Designing a nanobody against ribosomal protein bS20

The target was bS20, a protein of the small subunit of the bacterial ribosome: MPHIPVHPSAEKRHRQSEKRYAHNHAIKSRAHTAVKQALEAIGGTDRAAAELAMREAEKVLSKAASKGTIPRNTVSRRISRIAIRFHKAHGAAEA

The starting nanobody was: QVQLVESGGGLVQPGGSLRLSCAASGFTVSDYTMGWFRQDPGKEREFVAALDSEFDVTAYADSVKGRFTISRDNAKNTLYLQMNNPKPEDTAVYYCARDRDDYGLTNLASYAYWGQGTQVTVSS

In silico complex, binder last:
Amino acid sequence: MPHIPVHPSAEKRHRQSEKRYAHNHAIKSRAHTAVKQALEAIGGTDRAAAELAMREAEKVLSKAASKGTIPRNTVSRRISRIAIRFHKAHGAAEA
Amino acid sequence: QVQLVESGGGLVQPGGSLRLSCAASGFTVSDYTMGWFRQDPGKEREFVAALDSEFDVTAYADSVKGRFTISRDNAKNTLYLQMNNPKPEDTAVYYCARDRDDYGLTNLASYAYWGQGTQVTVSS
Repeated sequence: MPHIPVHPSAEKRHRQSEKRYAHNHAIKSRAHTAVKQALEAIGGTDRAAAELAMREAEKVLSKAASKGTIPRNTVSRRISRIAIRFHKAHGAAEA
Repeated sequence: QVQLVESGGGLVQPGGSLRLSCAASGFTVSDYTMGWFRQDPGKEREFVAALDSEFDVTAYADSVKGRFTISRDNAKNTLYLQMNNPKPEDTAVYYCARDRDDYGLTNLASYAYWGQGTQVTVSS
């Protein structure tokens, strides 16, 4: 007489692990793209476009930290380093 | 002394491939934004590709996307440009450049250190 315990929770955990992996990959990929777009814009001559792209990268990176996809300290360092690059390329032209 | 020495240029047929090298000395390639530019006689230098090793970001001119690949070898302190499927319009002198620490990626004006250039000719 076969004893075949069925463990639906193990199968559910596997499906959810695959969804979580794909979701986390999408978040990391979006963050990488936003950083690239910020660096490209900072390297251009349009200060307003560079500032918008920098703010978008900050937003996407902050979301990745909030979701636990990228460590908070890593996100903080990247945001700071992007801002340094923006300042060096375009300066603080206000005031 | 910052030095950049390009090599690997030459004659290539359309649809072939060529890899350019840029040997760097006086600094570490991975500490700076590095770029490849090209120039026809009588024209301004044109952006081709850039690599930012801090963020692991690459950028390419639209005319070369999907065909050219920028990369580096930290052990050799060398930057590369892999040129696949070159076209006659890719004929130019190719220059390796290092950013002036202004953190530009594609902006010609942000690059302050240049090699002597290597000629690439794509025959018809």

The site was a largely helical surface where the target's hydrophobic Val35, Leu39 and Ile82 lay among Lys36, Glu40, Arg78, Arg81, Arg85 and Lys88. Numbering is sequential along each chain, with no antibody scheme applied. In the binder's CDR2 loop, Phe55 rested against all three hydrophobic residues and all three arginines, while Asp52 formed a salt bridge with target Arg85 and Glu54 with Arg81 and Arg85. In CDR3, Tyr103 lay against target Arg85 and Lys88, Leu105 against Leu39 and Glu40, and Asn107 hydrogen-bonded to Gly43.

All structures and outcomes here were computed, and none was measured. Each candidate was made from the current lead, the best design up to that point.

1. Binding was examined for D56G/T106R, and the prediction was a loss relative to the starting design. The binder's Asp56 had only grazed target His32, and its Thr106 only Gly43. The candidate could not be placed reliably on the target, and such faint contacts do not explain why.

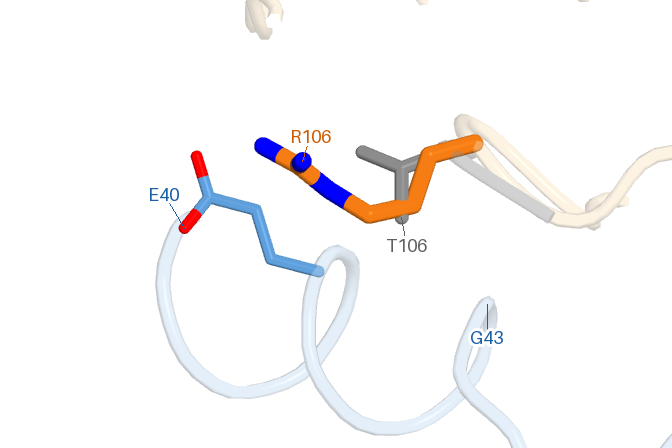
T106R near target Glu40 and Gly43, with the old side chain gray, the new one orange and target residues blue. Only one of the repeated predictions is pictured each time, with dashes for its possible hydrogen bonds; a bond that most other predictions lack is treated as absent in the text.

2. E54K/F55Y appeared detrimental to predicted binding, and no dependable complex emerged. Lysine put a positive charge where the binder's Glu54 had paired with target Arg81 and Arg85, and tyrosine added a hydroxyl to a ring lying against Val35, Leu39 and Ile82. Either repulsion or the cost of burying a polar group could have been responsible.

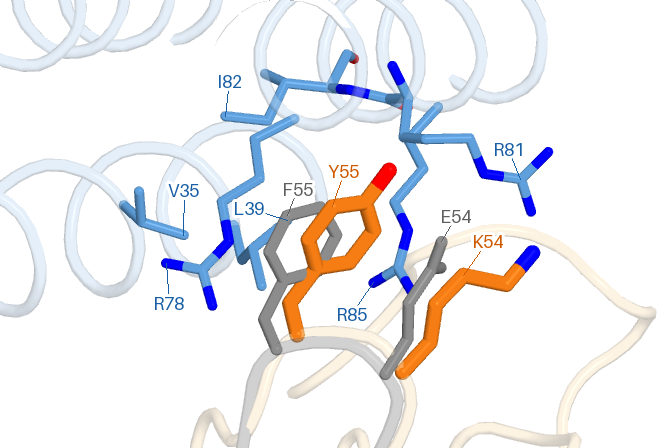
E54K/F55Y laid onto the earlier pose, with target Val35, Leu39, Arg81, Ile82 and Arg85.

3. Under L105F/N107R, predicted binding was better, and the candidate became the current lead. The binder's Phe105 met target Leu39 and Glu40 as leucine had, perhaps with a broader surface. Its Arg107 leaned on target Gly43, where asparagine had made hydrogen bonds, and its Val57 exchanged contact with Leu39 for His32. Neither mutation was tested alone.

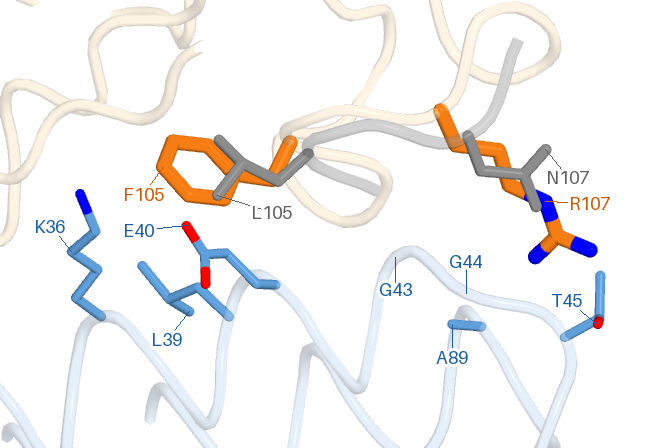
L105F/N107R with target Leu39, Glu40, Gly43, Gly44 and Ala89.

4. For D52L/F105V, the computed result was a large loss of binding relative to the current lead, with no trustworthy pose. Leucine could not replace the salt bridge from the binder's Asp52 to target Arg85, and valine offered target Leu39 and Glu40 less surface than Phe105 had. This candidate alone could not separate the two effects.

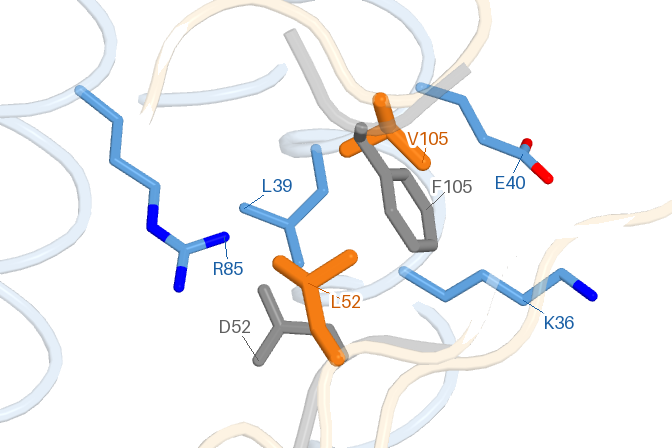
D52L/F105V laid onto the earlier pose, with target Lys36, Leu39, Glu40 and Arg85.

5. D52E/Y103W appeared harmful to modelled binding and left the pose uncertain. Glutamate kept the charge of the binder's Asp52, but its extra methylene may have fitted poorly beside target Leu39 and Arg85. Tryptophan may equally have been too bulky where Tyr103 had lain along target Arg85, Lys88 and Ala89.

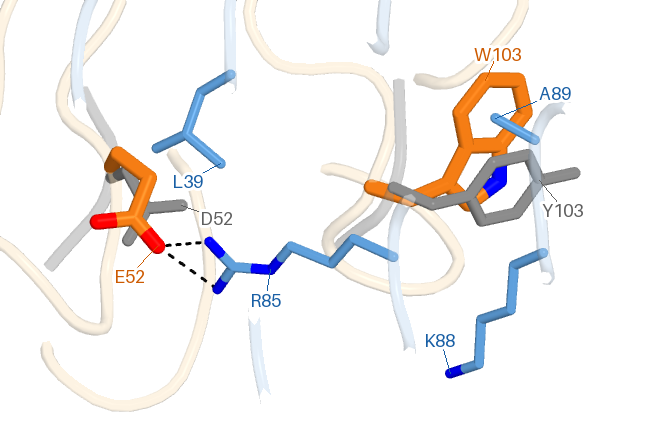
D52E/Y103W with target Leu39, Arg85, Lys88 and Ala89.

6. Under D102L/Y103K, binding was predicted to be better, and both mutations were carried forward. The binder's Asp102 had scarcely reached target Arg85, whereas Leu102 packed against it. Lys103 kept only Lys88 of the tyrosine's three target partners. Arginine and lysine have long aliphatic stems, so packing on them may have been worth more than an acid that formed no salt bridge.

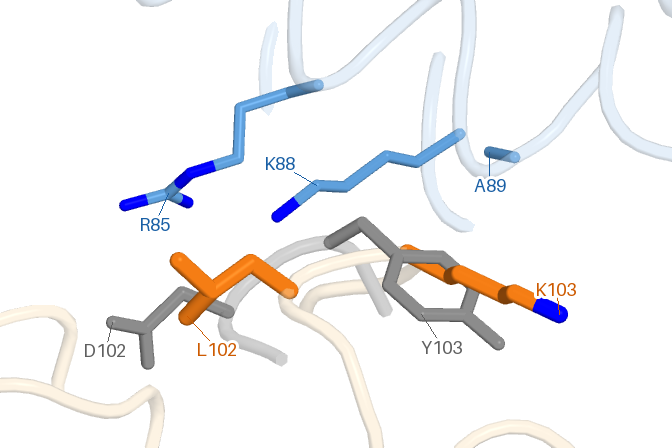
D102L/Y103K with target Arg85, Lys88 and Ala89.

7. Binding was computed for D52E/F55R, and the result was a large loss, without a credible complex. The binder's Phe55 had occupied a hydrophobic patch bordered by target Arg78, Arg81 and Arg85, probably a hostile place for another arginine. The longer acid at binder position 52 had now featured in two losses and may have contributed.

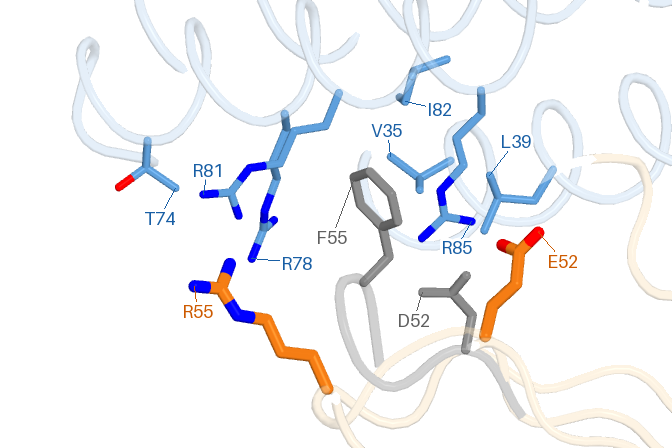
D52E/F55R laid onto the earlier pose, with target Val35, Leu39, Arg78, Arg81, Ile82 and Arg85.

8. G104L appeared beneficial to predicted binding and joined the current lead. The binder's Gly104 had only brushed target Gly43, while leucine reached Ala89. Its neighbours gained too: the backbone of Lys103 hydrogen-bonded to target Arg85, and Arg107 both packed against Ala89 and bonded to its backbone. Here the credit belonged to one mutation, which plausibly added hydrophobic contact and steadied a flexible loop.

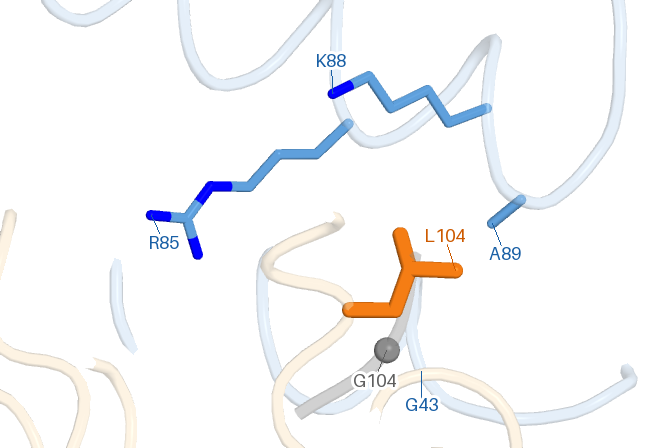
G104L with target Gly43, Arg85, Lys88 and Ala89.

9. Under L104T/R107S, predicted binding was far worse. The binder's Thr104 lay against target Gly43 instead of Ala89. Its Arg107 had bonded to the backbone of target Gly43, Gly44 and Ala89, but serine made only glancing contact with Gly43. Both positions thus let go of Ala89, and serine was presumably too short to span several carbonyls as arginine can.

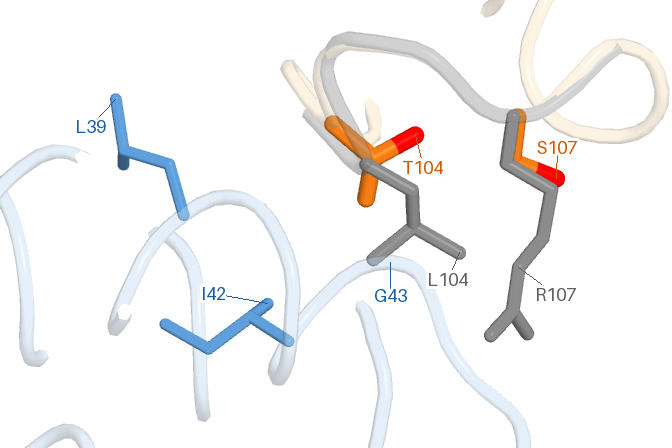
L104T/R107S with the old binder laid onto the new pose, beside target Leu39, Ile42 and Gly43.

10. For D52L/L102F, the prediction was a large loss against the current lead, and the binder found no reliable placement. Its Leu102 by now made only marginal contact with target Lys88, whereas its Asp52 still held Arg85. Removing that salt bridge seemed the likelier cause, since both candidates carrying D52L had fallen sharply.

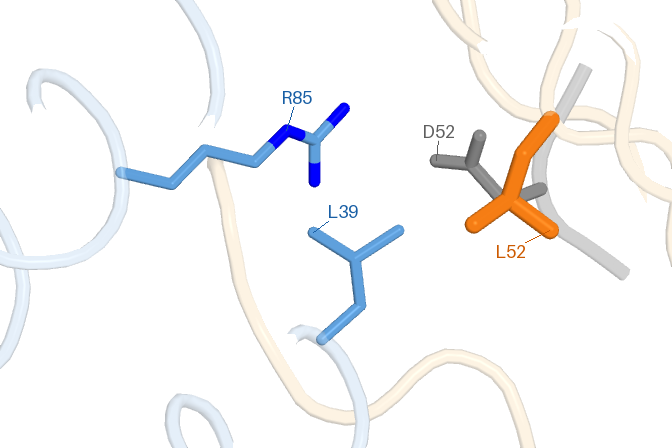
D52L with target Leu39 and Arg85.

11. F105Y/T106S appeared strongly detrimental to computed binding. The binder's Tyr105 kept target Leu39 but lost Glu40, and its Lys103 came close to the like charge of target Arg85. Ser106 gained a hydrogen bond to the target's Gly43 backbone, which threonine had hardly touched. The lost packing and the repulsion may have outweighed that new bond.

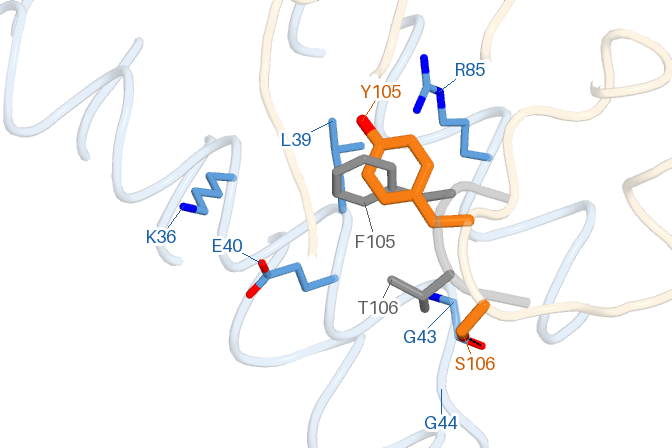
F105Y/T106S with target Leu39, Glu40, Gly43 and Arg85.

12. Under F55H/D101N, binding was expected to be far worse, and the pose was unresolved. The binder's Asp101 had only skimmed target Lys88, so suspicion fell mainly on position 55. Histidine is smaller and more polar than phenylalanine, and probably a poorer partner for target Val35, Leu39 and Ile82, though losing a negative charge near this basic surface could also have mattered.

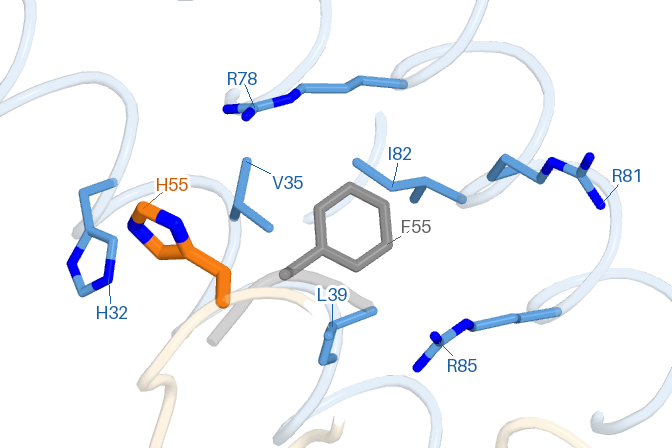
F55H laid onto the earlier pose, with target Val35, Leu39, Arg78, Arg81, Ile82 and Arg85.

13. Binding was modelled for E54L/D101L, and the result was a large loss, with no convincing complex. The binder gave up two acids facing a positively charged helix. Its Glu54 had bridged target Arg81 and Arg85, which leucine cannot do, and was probably missed more than the peripheral Asp101.

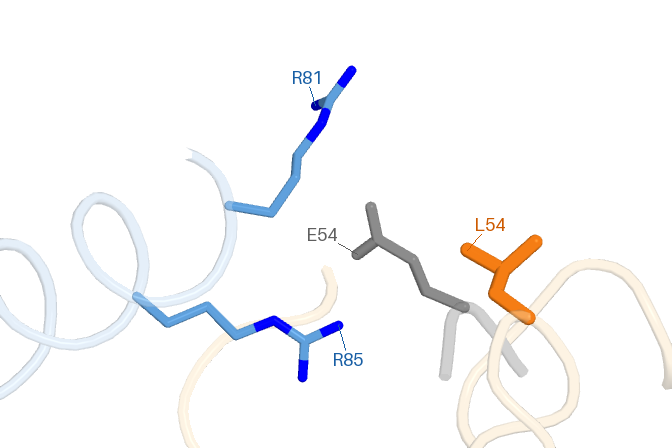
E54L laid onto the earlier pose, with target Arg81 and Arg85.

14. L102K/L104F appeared unfavorable for predicted binding. The binder's Phe104 still met target Ala89, Lys102 gained packing and a backbone hydrogen bond with Arg85, and Asp101 and Lys103 picked up Lys88. However, Lys103 lost its hold on target Arg85, and Arg107 its bond to Ala89. G104L had brought in hydrogen bonds at both places, so the new pair may have disturbed the loop arrangement that leucine supported.

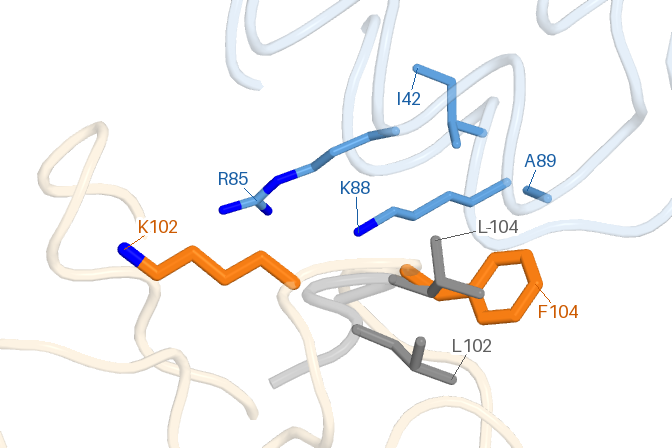
L102K/L104F with target Ile42, Arg85, Lys88 and Ala89.

15. Under K103Y/F105R, modelled binding was worse. The binder's Tyr103 lay against target Arg85 and Lys88 without the backbone bond that lysine had made to Arg85. Its Arg105 touched target Leu39 and Glu40 but formed no salt bridge with the acid. Binder Thr58, Ala59 and Arg107 also lost contacts with target Lys36, Glu40 and Gly43, respectively, suggesting a looser fit in both loops.

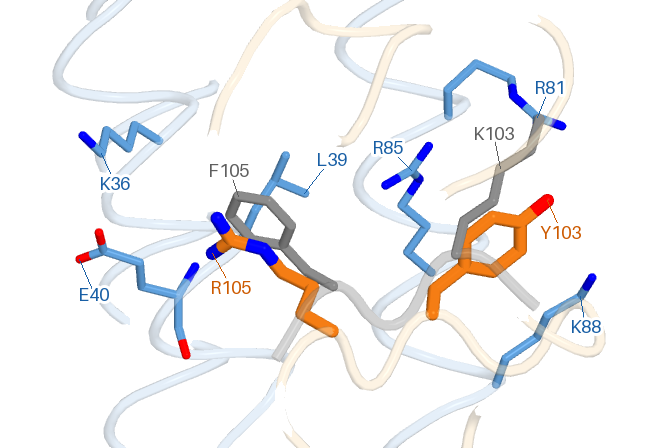
K103Y/F105R with target Lys36, Leu39, Glu40, Arg85 and Lys88.

16. For T58H/F105V, the prediction was a gain in binding over the current lead, and both mutations were kept. The binder's His58 retained threonine's backbone bond to target Lys36. Val105 touched only target Leu39, but binder Thr106 settled against Glu40, and Val57 exchanged His32 for Leu39. The smaller side chain may have let its neighbours close in, although histidine's share was unknown. That valine was tolerated here also pointed to D52L as the main problem in candidate 4.

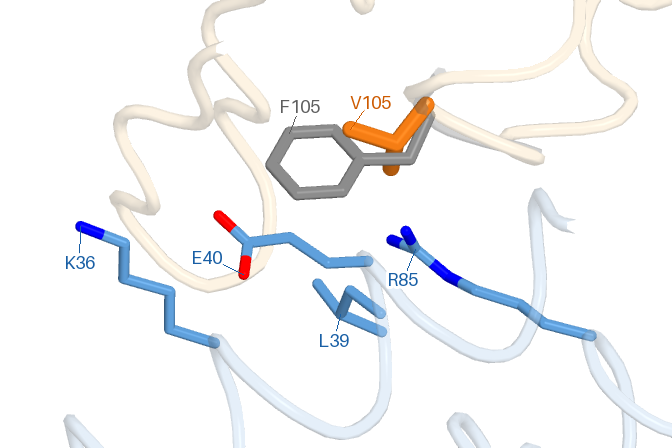
F105V with target Lys36, Leu39, Glu40 and Arg85.

Candidate 16 was the best design overall, with a confidently modelled interface and far better predicted binding than the start. It carried T58H/D102L/Y103K/G104L/L105V/N107R: QVQLVESGGGLVQPGGSLRLSCAASGFTVSDYTMGWFRQDPGKEREFVAALDSEFDVHAYADSVKGRFTISRDNAKNTLYLQMNNPKPEDTAVYYCARDRDLKLVTRLASYAYWGQGTQVTVSS

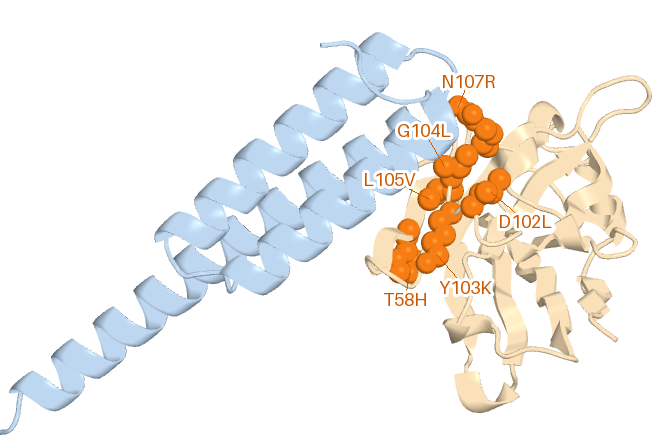
The whole final complex, with the target pale blue, the binder pale orange and side chains that differ from the start as orange spheres.

The predictions favored a CDR2 that matched the target's mix of hydrophobic and basic residues. Binder Phe55 covered target Val35, Leu39 and Ile82, while Asp52 and Glu54 paired with the adjoining arginines. Every candidate that altered one of these three lost ground, although each carried a second mutation. Around this core, the final binder's backbone at positions 56 and 58 bonded to target His32 and Lys36, and its framework Lys65 formed a salt bridge with Glu40.

CDR3 offered more room for change. There the predictions favored leucine at 104 against target Ala89, the only gain traced to a single mutation, and a long hydrogen-bond donor, Arg107, reaching the target backbone at Ile42, Gly43, Gly44 and Ala89. They also favored the binder's Leu102 and Lys103 as a pair, and a nonpolar residue at 105 against target Leu39, where both phenylalanine and valine featured in gains. With the caution that paired mutations require, they argued against removing or lengthening the acid at binder position 52, removing or reversing the charge at 54, placing polar or charged groups at 55 or 105, and replacing Leu104 or shortening Arg107.